# Designing a minibinder against a Pseudomonas DUF4142 protein

The target was a DUF4142 domain-containing protein from Pseudomonas, and the sequence used may represent one domain of it. The binding site was mostly helical, mixing nonpolar and aromatic side chains with polar and charged ones.

Target sequence: MGISGTRLTSLALGLGMSLTCAAASNTFVDEASSAGMAEIETSKLALQKSSSADVKAFANQMLTDHSAANKELAALAGKLAIKVPDDTALSRNAEKMALKVPDGASFDAAYAKHQVDAHEQTIKLFTEQSRSTAAPSEMAAFASKTLPTLKHHLDMAKKLQAQHQKIN

Starting binder, 82 residues: DDEKKMEYYLDKFVDALKKKKPAKDLEKVFDDLLKDNEKKVEGKNRRFIERIFDNALENYKKDPDAIDVVLLIIVILLELIF

Computed backbone of the complex, before any changes:
Amino acid sequence: MGISGTRLTSLALGLGMSLTCAAASNTFVDEASSAGMAEIETSKLALQKSSSADVKAFANQMLTDHSAANKELAALAGKLAIKVPDDTALSRNAEKMALKVPDGASFDAAYAKHQVDAHEQTIKLFTEQSRSTAAPSEMAAFASKTLPTLKHHLDMAKKLQAQHQKIN
Amino acid sequence: DDEKKMEYYLDKFVDALKKKKPAKDLEKVFDDLLKDNEKKVEGKNRRFIERIFDNALENYKKDPDAIDVVLLIIVILLELIF
């Protein structure tokens, strides 16, 4: 009757493996990863559309820092068995889409304003997470570690906006 | 084909913006976009996509002449979906 004991043992192991194999959703990981992906795509668009040296320098910094932050977040989420949103969205037709977006001074002004607004929202998200006592505590630590960079980005974005703001 | 879908919805948004349509007309285009592409959106962070659109809509409500910022946000939105 070892066959009956083996089936019960397999069911118990299956339930145990189910508890350890499930990748859990995490609201902060979902939001932070998505915000980083949006910033990466926005930075690529800015590098295509702008001919202003300061806008391009800002966009390169955003591309670098947000790519690094998202890579770090994804690695941390992986160690903790937390799902990361699908990032396979590809702007295969970015050139065609870019033709519909304003260029020159109009693009630069719009981009700078958007960067201020986007970083204010991301700082709010990370500030709330840095104060969270919810498990896993590594996400509060990641948020706390990243906040100084985001605040620096916001200061840069505000300066960029002042340099490219349309006059009323 | 994703390219054709992106162009279709971008053209709908551009038309509504250029004609200064009420904010609810932009909301209808967005609702149709999500409904018609439910499977694509299911694999993404739908809540984040909705928040990006709400930001675009907020900019439009505050200043209907701020088409440049709204259009930039819509392009990013479409790139995240498709």

All structures and binding effects described here were computed, not measured. Each mutant was made from, and compared with, the best design so far, called the reference. Edits always refer to binder residues.

## Helices 1 and 2 and the loop before helix 3

Leu10Ala+Lys39Asp, set against the starting design, gave the mutant the advantage in predicted binding. Binder Leu10, in helix 1, had rested against target Met97 and Lys100, and the smaller alanine still reached both. Position 39, in helix 2, made no lasting target contact as lysine or aspartate. In binder helix 4, Leu71 gained contact with target Val101, while Leu78 lost target Met97. Less bulk may have let the helices settle differently, but neither edit was tested alone. This mutant became the reference.

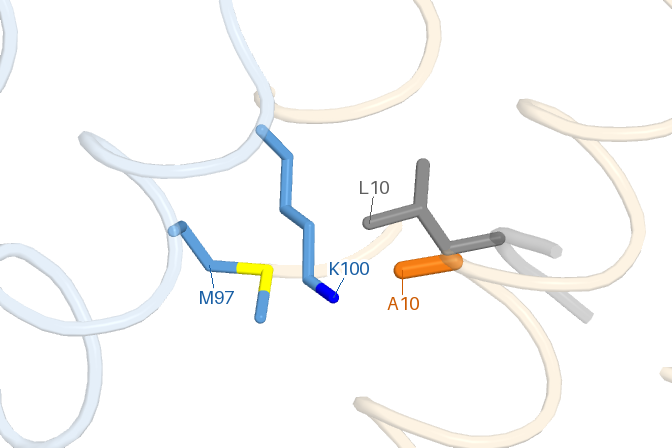
Leu10Ala beside target Met97 and Lys100, with the old side chain in gray, the new one in orange and target residues in blue. Throughout, dashed lines are the polar contacts of just the one model drawn; a bond that most other predictions lack is treated as absent in the text.

For the modelled complex, Asn45Ala was a roughly affinity-neutral change and was not kept. The loop asparagine had formed hydrogen bonds with target Glu31 and the backbone of target Asp30. Alanine still touched Asp30 but made neither bond. A new salt bridge from binder Arg47 to target Glu31 may have compensated.

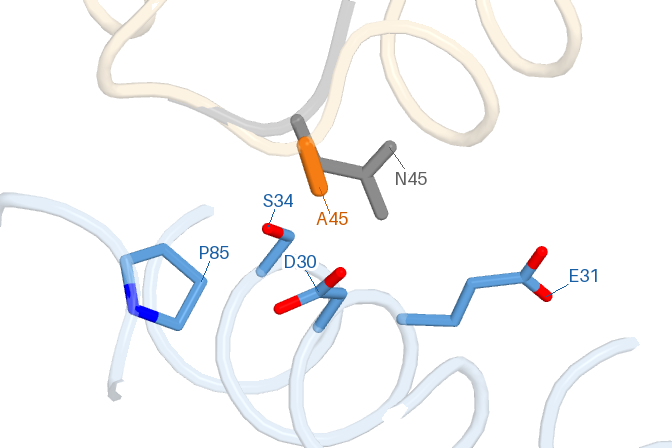
Asn45Ala with target Asp30, Glu31, Ser34 and Pro85.

## The nonpolar face of helix 4

The predicted effect of Gly43Ala+Leu72Gln on binding was strongly unfavorable, and the reference stood. Binder position 43 kept its backbone hydrogen bond to target Asp86. Binder Leu72 had nestled against target Ala110, Tyr111 and His114. Glutamine lost His114 and formed hydrogen bonds to the backbones of target Phe107 and Tyr111. Burying an amide strips it of water, a cost those bonds may not have repaid. However, replacing a flexible loop glycine could also have contributed.

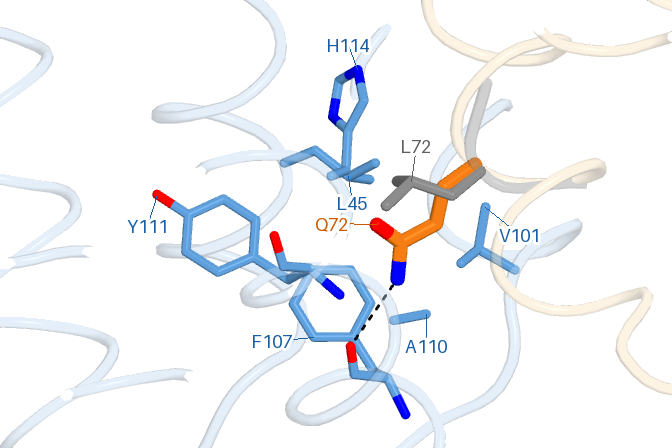
Leu72Gln among target Phe107, Ala110, Tyr111 and His114.

The Val75Phe substitution reduced predicted affinity for the target and was discarded. Valine had touched target Met97 and Val101, and phenylalanine also reached target Leu45 and Ala94. Other contacts gave way, including a hydrogen bond from binder Asn55 to target Gln121. The ring was probably too bulky for this spot, since a side chain can touch more neighbors while fitting less well.

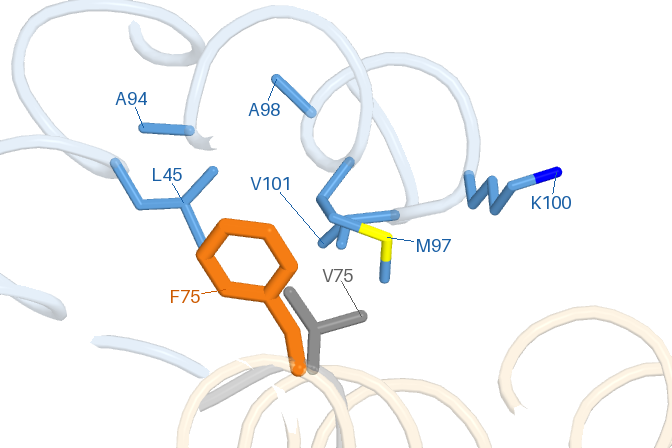
Val75Phe with target Leu45, Ala94, Met97 and Val101.

## Helix 1 and the ends of helix 4

Given Glu7Leu, binding was expected to be essentially unaltered, so the reference stayed. Glutamate had formed a salt bridge with target Lys100, whereas leucine leaned on target Lys96. Lysine offers both a charged tip and a hydrocarbon stem, and here an ion pair was apparently exchanged for a nonpolar contact of similar value.

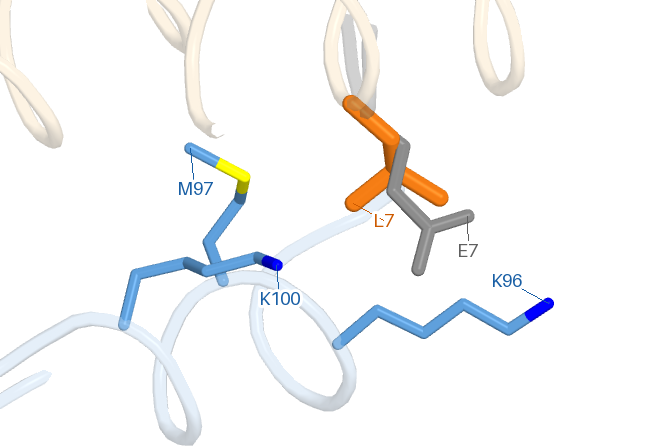
Glu7Leu beside target Lys96, Met97 and Lys100.

Val69Ser versus the reference left the advantage in predicted binding with the reference. Valine had lain against target Ala110 and Lys113, but serine only grazed Ala110. The hydrogen bond from binder Asn59 to target Lys113 also disappeared. A small hydroxyl side chain was probably a poor partner for the alanine methyl group and the lysine stem.

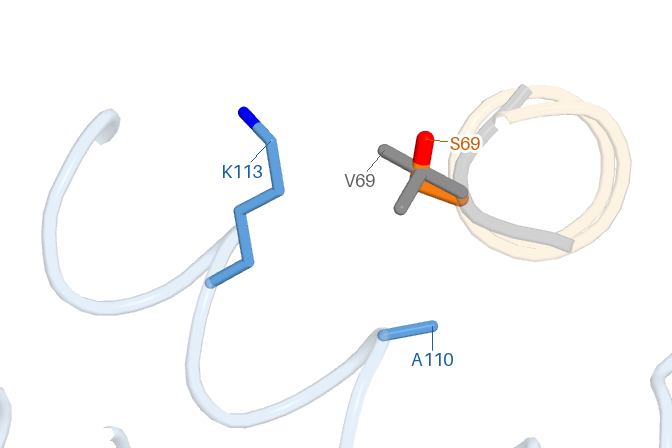
Val69Ser with target Ala110 and Lys113.

In the computed complex, Met6Ser+Phe82Tyr was close to affinity-neutral and was not carried forward. Binder Met6 had covered target Asn93 and Met97, while serine scarcely reached Met97. At the binder's C-terminus, position 82 lost its backbone hydrogen bond to target Arg92, and tyrosine only brushed that residue and target Leu90. The contacts did not explain why these losses cost so little.

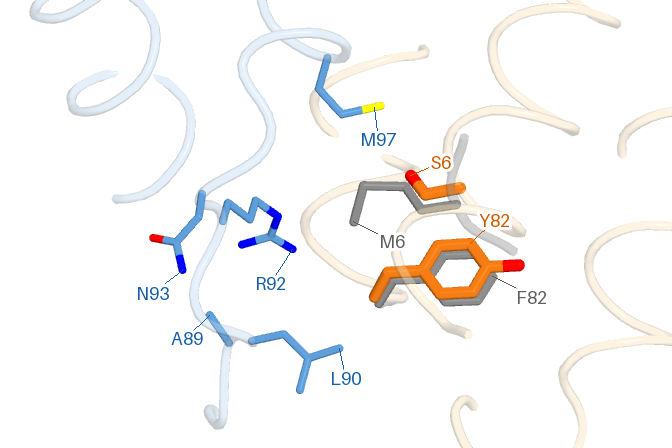
Met6Ser+Phe82Tyr with target Ala89, Leu90, Arg92, Asn93 and Met97.

## Helices 3 and 4

The computed effect of Arg47Asn on binding was negligible, leaving the reference in place. This helix 3 arginine had made only glancing contact with target Thr27 and Glu31, and asparagine just skimmed Glu31. With the side chain so loosely engaged in this reference, there was presumably little to lose.

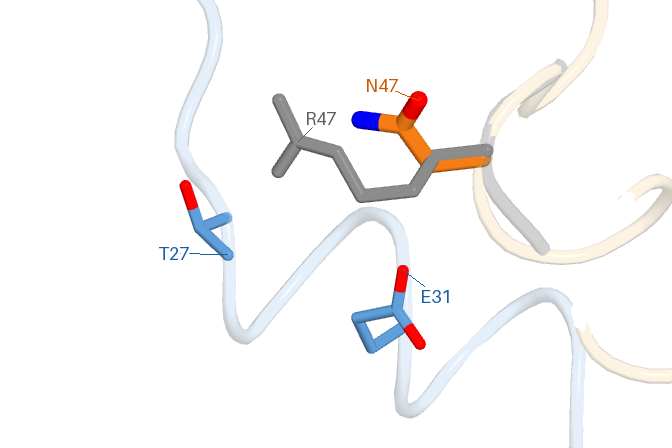
Arg47Asn near target Thr27 and Glu31.

The Ile76Tyr substitution sharply reduced predicted affinity and was rejected. Isoleucine, in helix 4, had fitted among target Ala38, Thr42 and His114. Tyrosine traded Thr42 for target Ala118, and the whole binder shifted on the target. Salt bridges rearranged, and binder Gly43 lost its backbone hydrogen bond to target Asp86. The long, rigid side chain likely could not fit without displacing the binder.

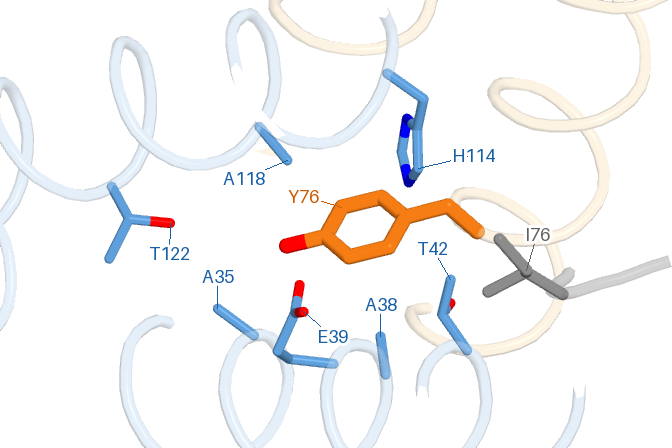
Ile76Tyr among target Ala38, Thr42, His114 and Ala118.

With Glu79Ala, binding was expected to improve. Binder Glu79 had touched target Met97 and Glu41, which put two negative charges close together. Alanine removed that pairing and sat against target Asn93 and Ala94, with its backbone hydrogen-bonded to Asn93. Binder Arg47 gained a salt bridge to target Glu31, and binder Leu72 reached target Thr42, although some polar contacts elsewhere were lost. Relief of charge repulsion was a plausible cause, perhaps helped by the smaller size. This mutant became the reference.

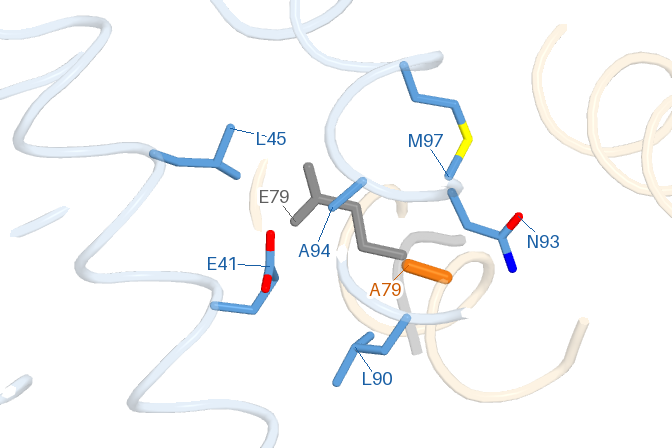
Glu79Ala with target Glu41, Asn93, Ala94 and Met97.

## Helix 1 and the C-terminus

For the binder in complex with the target, Met6Thr was predicted to be a strongly affinity-reducing change, and it was dropped. Threonine kept methionine's contacts with target Asn93 and Met97 and added a hydrogen bond to Asn93. Farther away, binder Leu72 lost target Thr42 and binder Ile76 lost target Glu41, while several polar loop contacts formed. Serine had been tolerated here, albeit alongside Phe82Tyr in an earlier reference, so small size or polarity alone was an insufficient explanation. Threonine's branching near the backbone may have suited the helix poorly, but the local contacts did not account for the loss.

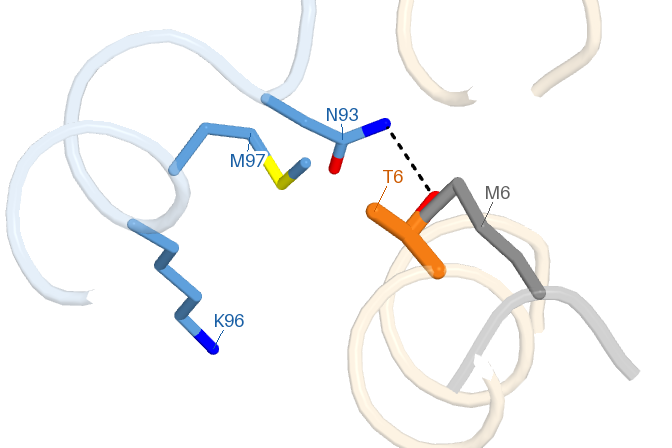
Met6Thr beside target Asn93, Lys96 and Met97.

Between Ala10Ser+Phe82Trp and the reference, predicted binding favored the reference by a wide margin. Binder Ala10 had rested on target Lys100, whereas serine made only faint contact with target Met97. Binder Phe82 had brushed target Ala89 and Asn93, and tryptophan found no stable partner. The binder moved, losing the contact between its Met6 and target Met97 and the salt bridge between its Arg47 and target Glu31. Added polarity at position 10, added bulk at position 82, or both could have been responsible. Neither edit was kept.

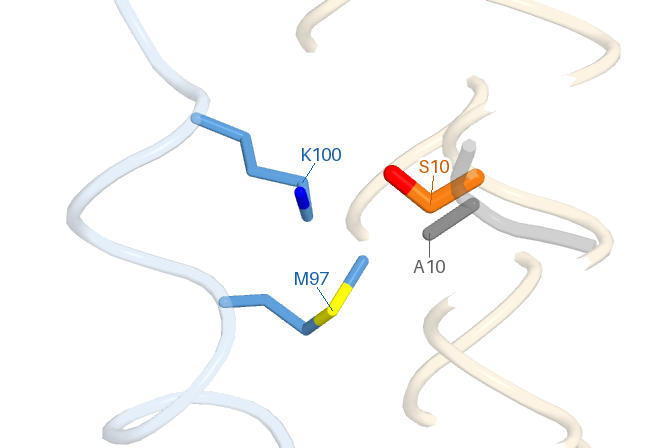
Ala10Ser with target Met97 and Lys100.

## Along helices 4 and 3

Asp68His+Ile73Pro had little computed effect on binding and was not adopted. Histidine kept aspartate's contact with target Pro102 but gave up the salt bridge to target Lys166. Proline retained only a trace of isoleucine's contact with target His114. Binder Asn55 gained a hydrogen bond to target Asp117, while binder Asn59 lost one to target Lys113. Proline usually disrupts a helix, and the contacts did not fully explain why this pair was tolerated.

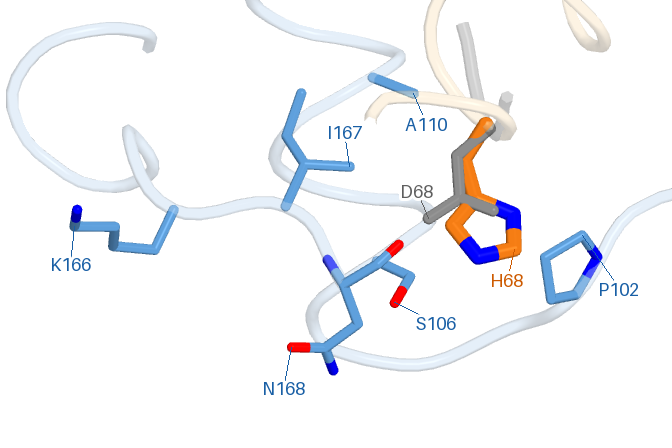
Asp68His near target Pro102, Ser106 and Lys166.

The Phe48Ser substitution lowered predicted affinity, and phenylalanine was retained. Its ring, projecting from helix 3, had lain across target Ser34, Ala35 and Ala38, whereas serine merely grazed target Asp30, Glu31 and Ser34. Small residues leave a shallow surface on a helix that a broad ring can cover. With no contacts changing elsewhere, loss of that cover was the likely cause.

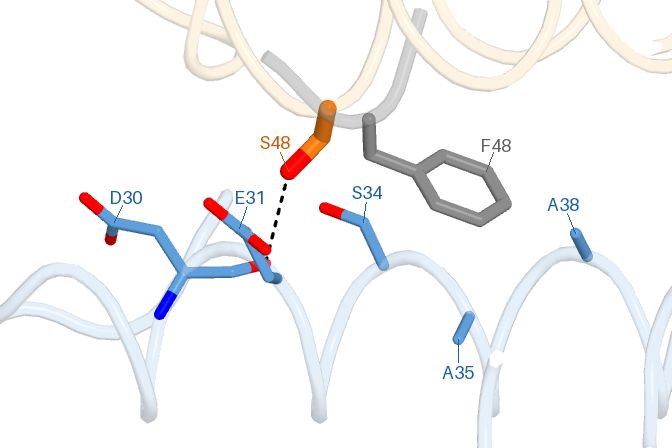
Phe48Ser with target Asp30, Glu31, Ser34, Ala35 and Ala38.

Given Leu78Phe, binding was expected to diminish, so the edit was set aside. Both side chains touched target Met97, but nearby contacts were redistributed. Binder Leu72 exchanged target Thr42 for Ala110, and target His114 lost binder Ile73 while gaining binder Ile76. The larger ring may have nudged helix 4 into a poorer fit without finding a new partner of its own.

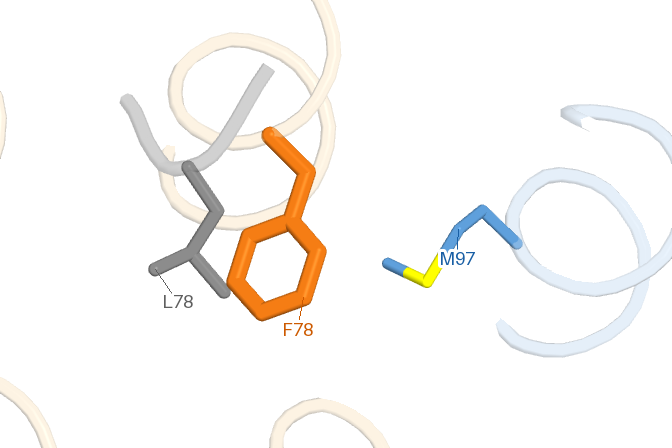
Leu78Phe beside target Met97.

## The whole interface

The best design was Leu10Ala+Lys39Asp+Glu79Ala. It was predicted to bind far better than the starting design, and its interface was modelled with confidence.

Final sequence: DDEKKMEYYADKFVDALKKKKPAKDLEKVFDDLLKDNEDKVEGKNRRFIERIFDNALENYKKDPDAIDVVLLIIVILLALIF

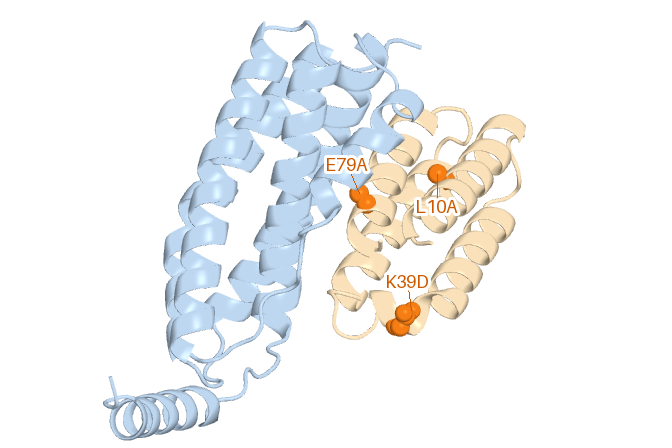
The final complex, with the target in pale blue, the binder in pale orange and the side chains of Leu10Ala+Lys39Asp+Glu79Ala as orange spheres.

The predictions favored an interface carried by medium-sized aliphatic side chains on binder helix 4. Val69, Leu72 and Ile76 together covered the target surface running from Ala110, Tyr111 and His114 to Ala38 and Thr42, while binder Val75 and Leu78 met target Met97. Binder position 79 did better as a small, uncharged alanine than as an acid beside target Glu41. On binder helix 3, the Phe48 ring was favored over serine for covering target Ser34, Ala35 and Ala38. Alanine at binder position 10 and aspartate at 39 were supported only as a pair, and the polar binder residues at 7, 45 and 47 each tolerated the replacement tried.

The predictions argued against aromatic rings at binder positions 75, 76 and 78, serine at 48 and 69, and threonine at 6. With less certainty, because the edits were paired, they also disfavored polar side chains at binder positions 10 and 72. Overall, they favored closely fitting nonpolar side chains without excess bulk, and no negative charge facing target Glu41.